# Side-chain recognition of a Clostridiaceae regulator by a minibinder

The target is a putative Zn-ribbon and HTH transcriptional regulator from Clostridiaceae, possibly a single domain of it.

Target sequence: MYCYTMAYSLQCVLRELLMWTDISSEHPIFVKTVAKLSKKDLPKSIVEELKKLNKSFEELNMNAKEQLTNAQNSVAQPTMCGYMNQAKMLLNEFGRLNRIWIGLIKEIMKYGKDDKVWQTLLSHIEEEQIYMDRLFHTLYMQI

Starting binder: MSRILRRFLRRLDRRLEAYEERFEAAKALNGYNSDDVEFYDWMIKSMAKILEEFKELEEREEKEQ

Co-folded model of the target and the binder:
């Protein structure tokens, strides 16, 4: 069952986190790859930020997976309050990372302004990340 | 490089299918003009355009290899 904007269960919130952190971890790699293919001369500092964001979203995805597994197996040590607090921490961390990422996307858009394919990719990614920001803020407020 | 791009395109195809499923489910749950329905409608159209553009890029890279 999909949560969308309604936190029907803690597990559905964690499933949303799994999907969107997986997608978010891919995006810095895709941008870096397309930048190379289209010979965008991105500063080394931006390339390093892309690598850091990929790693951070991968770690968040792994943490969400662990929490979902623990909740499903009923062997998890935290009580229900503990599960909710951990999910809130993951949602907060996603929001923090995602705002950094959206800011970086806007900086990257300054390169290749006359390359429609490049700009279309960046705009698509930005729209996905903006939706995620609203989604997870909404879910956070419910739990 | 070409292998990474092909992987990206395959993942976009699967993502498009997932978004289409979520679009239909959102219409049933939230009504036609909800934020979720609007997002998935936009994303499906945007992804279809991106898939077309990147398939053309992949073809060009293979001819130039």
């Amino acid at each position: 069952m999909y949560c969308y904007t309604m936190a029907y269960s803690l597990q559905c919130v964690l499933r949303e986190l799994l999907m969107w952190t997986d997608i978010s971890s891919e995006h810095p790699i895709f941008v870096k790859t397309v930048a190379k293919l289209s010979k965008k001369d991105l500063p080394k500092s931006i390339v390093e930020e892309l690598k850091k964001l990929n790693k951070s979203f991968e770690e968040l995805n792994m943490n969400a997976k662990e929490q979902l597994t623990n909740a499903q197996n009923s062997v998890a040590q935290p009580t229900m309050c503990g599960y909710m607090n951990q999910a809130k921490m993951l949602l907060n961390e996603f929001g923090r990372l995602n705002r950094i990422w959206i800011g970086l996307i806007k900086e990257i858009m300054k390169y290749g302004k006359d390359d429609k394919v490049w700009q279309t990719l960046l705009s698509h990614i930005e729209e996905e990340q903006i939706y995620m920001d609203r989604l997870f803020h909404t879910l956070y407020m419910q739990i | 490089m070409s292998r990474i791009l092909r992987r990206f395109l395959r993942r976009l195809d699967r993502r498009l299918e997932a978004y289409e499923e979520r679009f239909e489910a959102a219409k049933a749950l939230n009504g036609y003009n909800s934020d979720d329905v609007e997002f998935y409608d936009w994303m499906i159209k945007s992804m279809a355009k991106i898939l077309e553009e990147f398939k053309e890029l992949e073809e060009r890279e293979e001819k130039e290899q």

Every structure and effect described here is predicted, and none rests on a binding measurement.

## The target's helical face

The first step, R15E in the binder's first helix, brings a predicted loss. The arginine forms salt bridges with target E26 and E128 and a hydrogen bond to H27. Glutamate still touches target I23, but gives up those bonds and sets a negative charge near E128. This acidic patch appears to need a positive partner.

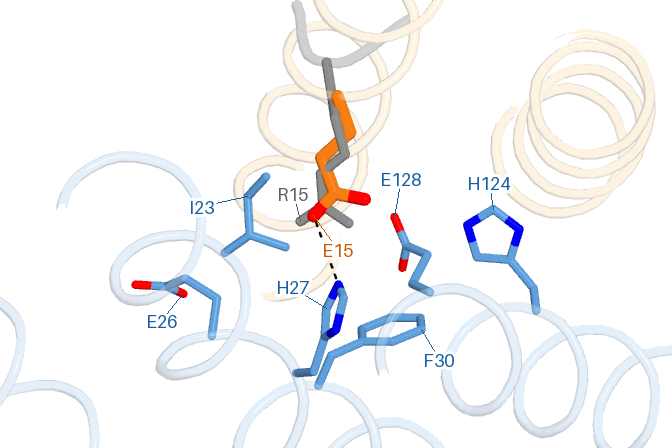
R15E beside target I23, E26, H27 and E128, with the old side chain gray, the new one orange and target residues blue. Each close-up shows one of several predicted models, with close polar atoms joined by dashes; only those that persist from model to model count as bonds in the text.

F8N, in the same helix, also gives a predicted loss against the parent sequence, the best design so far. Both side chains meet target F30, but a small polar amide is probably a poorer match for that ring than another aromatic.

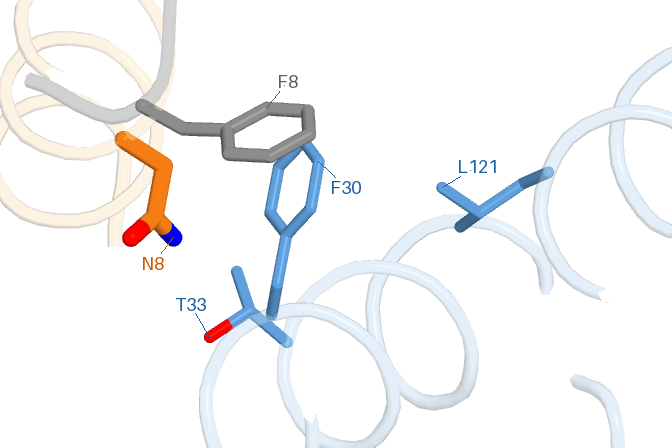
F8N with target F30 and T33.

With E53A, in the second helix, the prediction is essentially unchanged. Glutamate rests against target V117, which alanine only grazes, so that contact seems dispensable.

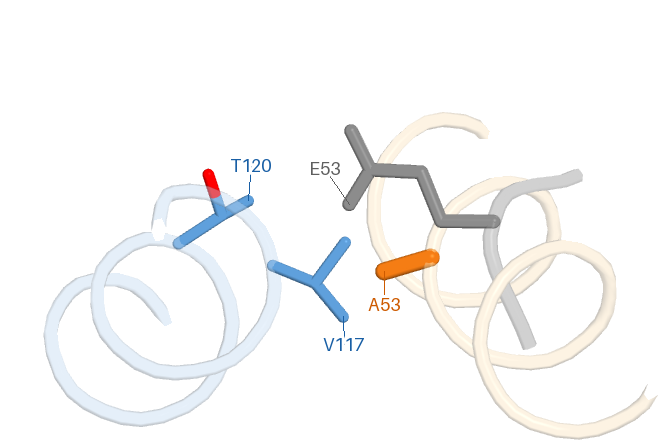
E53A with target V117 and T120.

D36N, also in the second helix, makes no appreciable predicted difference. Like aspartate, asparagine lies against target Y4 and hydrogen-bonds to Y131, suggesting that the charge is not essential.

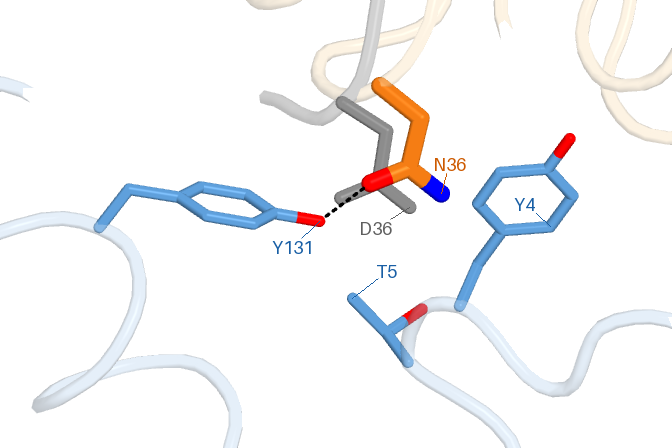
D36N with target Y4, T5 and Y131.

At the binder's N-terminus, M1F is predicted to be neutral. Methionine touches target L37, whereas phenylalanine finds no lasting partner. None of these replacements is kept.

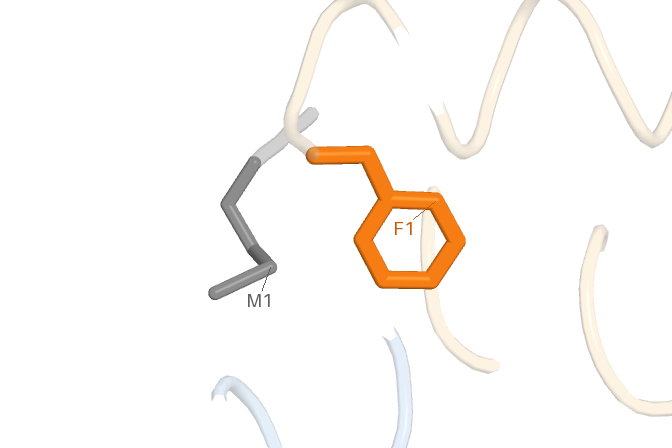
M1F, with the old binder laid onto the new pose and no target residue near enough to draw.

## The target's N-terminal loop, H124 and Y131

N30E, late in the first helix, yields a predicted gain and enters the parent sequence. Asparagine has no stable contact with the target, while the longer glutamate hydrogen-bonds to T5 in the target's N-terminal loop. Binder D36 also settles against target Y131. The added reach plausibly accounts for the gain, although contacts with target Y2 are lost.

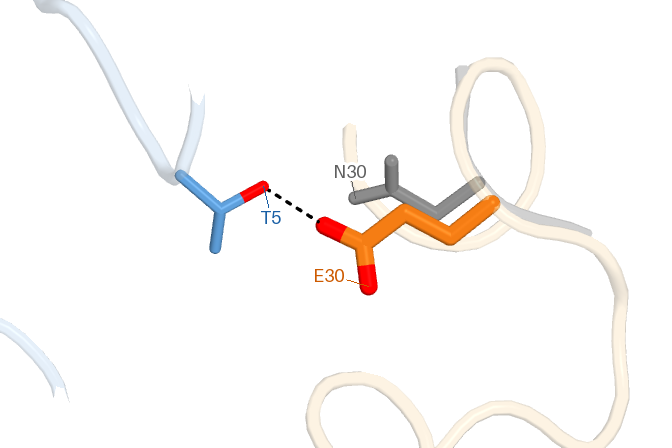
N30E with target T5.

The paired step F8N/M47Q produces a predicted loss. Binder N8 again meets target F30. In the second helix, Q47 keeps methionine's contact with target H124 and adds a hydrogen bond to it. Since F8N is unfavorable alone, it may explain the result, and the worth of M47Q stays unknown.

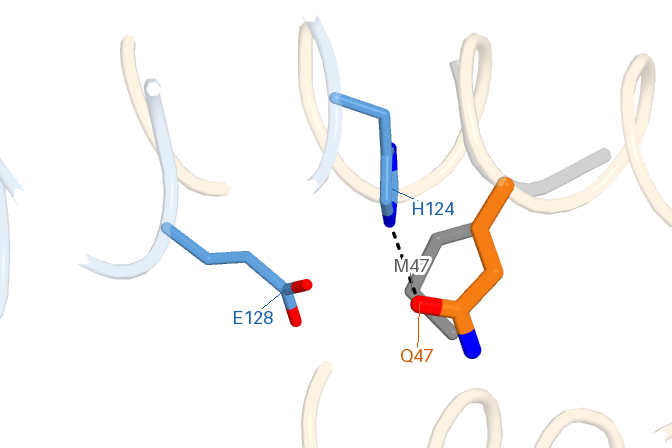
M47Q with target H124 and E128.

A predicted loss follows Y40F in the second helix. In this parent sequence, the tyrosine both touches and hydrogen-bonds to target Y131. Phenylalanine contacts target W20 and Y131 but has no hydroxyl for the bond, and binder D36 also loses its hold on target Y131 and R134. The hydroxyl may help organize this polar cluster.

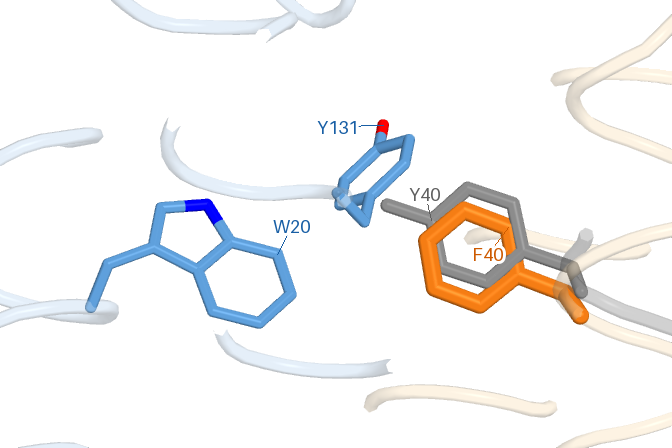
Y40F with target W20 and Y131.

M1V/Y40M likewise registers a predicted loss. At binder position 1, methionine's contacts with target K36 and L37 shrink to valine's faint brush with L37. At position 40, methionine has no persistent partner in place of tyrosine's hold on target Y131. Losing the tyrosine is a plausible cause, though this step cannot separate the replacements.

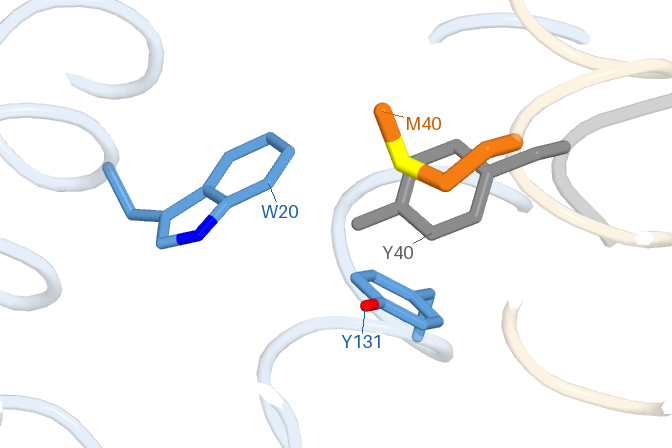
Y40M with target W20 and Y131.

L29Q, near the end of the first helix, gives a predicted gain and is carried forward. Leucine hardly reaches target Y4. Glutamine lies against target M1 and Y4 and hydrogen-bonds to the backbone of Y2, while binder E21 regains its bond to Y2. Loops often leave backbone groups exposed, which probably suits an amide better than a purely hydrocarbon side chain.

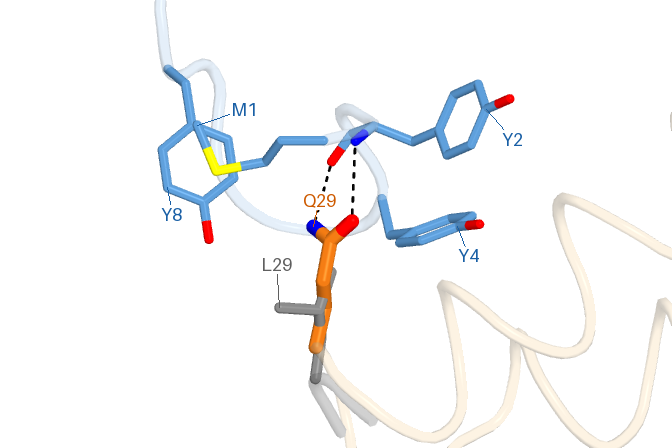
L29Q with target M1, Y2 and Y4.

For I4A/D36H the outcome is a predicted gain, and both replacements join the parent sequence. Binder position 4 only skims target T33, whether isoleucine or alanine. H36 keeps aspartate's contact with target Y4 and its hydrogen bond to Y131, then adds packing against Y131 and a bond to T5. A polar ring seems well suited to linking the target's loop and helix. However, binder L5 also gains contact with target L37, and neither replacement is tested alone, so the credit belongs to the pair.

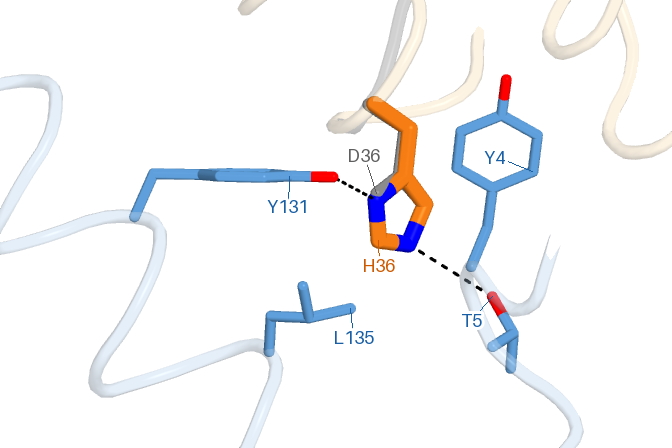
D36H with target Y4, T5 and Y131.

A26I, in the first helix, leads to a predicted loss. Alanine sits against target Y4, with a hydrogen bond involving the backbone. Isoleucine retains the contact without the bond. Binder R22 trades its own backbone hydrogen bond with Y4 for a different one, and E21 loses its bond to target Y2. The branched side chain probably prevents the loop's close approach.

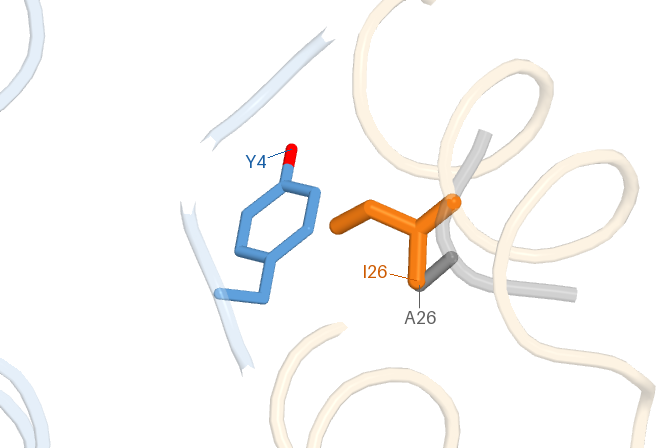
A26I with target Y4.

## Along the binder's helices

R11K, in the first helix, leaves the prediction about level and is not adopted. Arginine forms salt bridges with target D22 and E26. Lysine keeps the E26 bridge and touches target F30, so either positive side chain appears adequate.

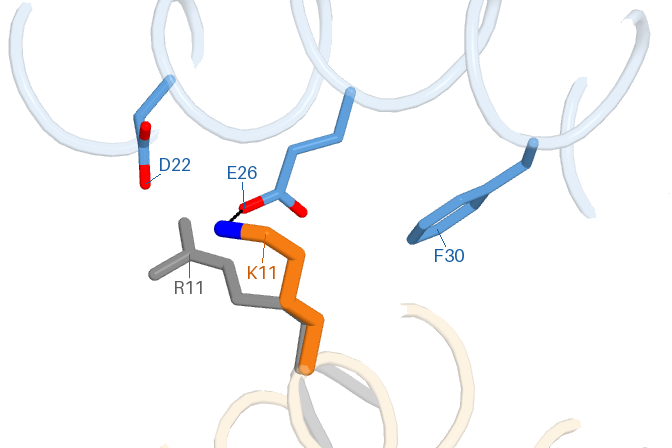
R11K with target D22, E26 and F30.

Combining A26I/Y40F results in a predicted loss. Binder I26 again forfeits the backbone hydrogen bond with target Y4. In the present parent sequence, Y40 lies against target Y4 and W20 with no bond to Y131, and F40 preserves those contacts. Each replacement has been unfavorable alone, but the altered surroundings of position 40 leave its share here uncertain.

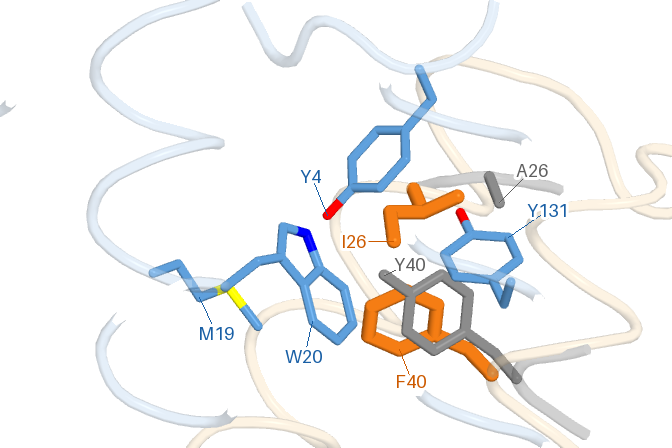
Y40F and A26I with target Y4, W20 and Y131.

No predicted shift accompanies E58A, late in the second helix. Neither side chain engages the target in any sustained way, and the glutamate stays.

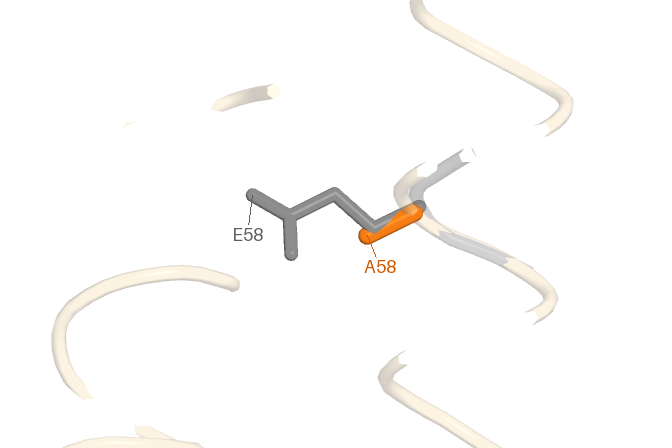
E58A, with no target residue close enough to be drawn.

S46T, in the same helix, is a predicted tie, so serine remains. Both hydroxyls hydrogen-bond to target H124. A new bond between binder W42 and target E127 brings no evident benefit.

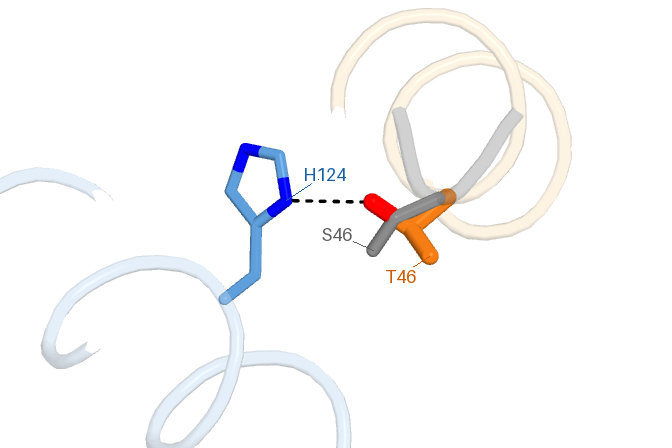
S46T with target H124.

L12F, in the first helix, has little predicted effect and is left out. Phenylalanine reaches target F30, where leucine has no consistent contact. The contacts do not reveal why this addition fails to help.

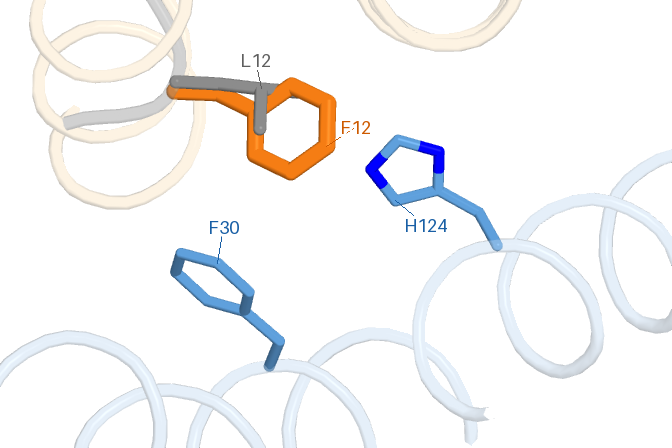
L12F with target F30 and H124.

## The complete interface

The best design carries I4A/L29Q/N30E/D36H. It shows a large predicted gain over the starting binder, and its interface is modelled with confidence.

Final binder: MSRALRRFLRRLDRRLEAYEERFEAAKAQEGYNSDHVEFYDWMIKSMAKILEEFKELEEREEKEQ

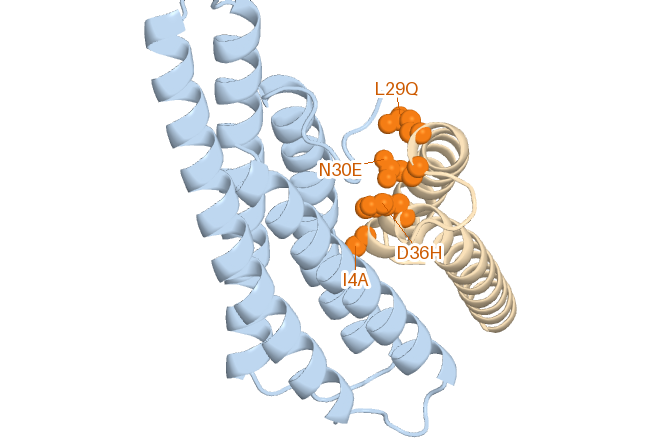
The final complex, with the target pale blue, the binder pale orange and side chains that differ from the start as orange spheres.

Against the target's helices, the predictions favor a positive side chain at binder position 15, facing E26 and E128, and an aromatic at position 8, facing F30. Position 11 accepts arginine or lysine, and position 46 serine or threonine. Binder Y19, R22, F39, M43, I50 and F54 also make up much of the modelled interface, although their requirements are untested.

At the target's N-terminal loop, the predictions favor polar side chains with enough reach: binder Q29 for the backbone of Y2, E30 for T5, and H36, supported only together with A4, for T5 and Y131. They also favor a small residue at binder position 26, beside target Y4, and tyrosine at position 40.

The changes to avoid, by these predictions, are a negative charge at binder position 15, a small polar residue at 8, branched bulk at 26 and removal of the tyrosine at 40. The replacements tried singly at positions 1, 12, 53 and 58 offer little predicted gain or loss.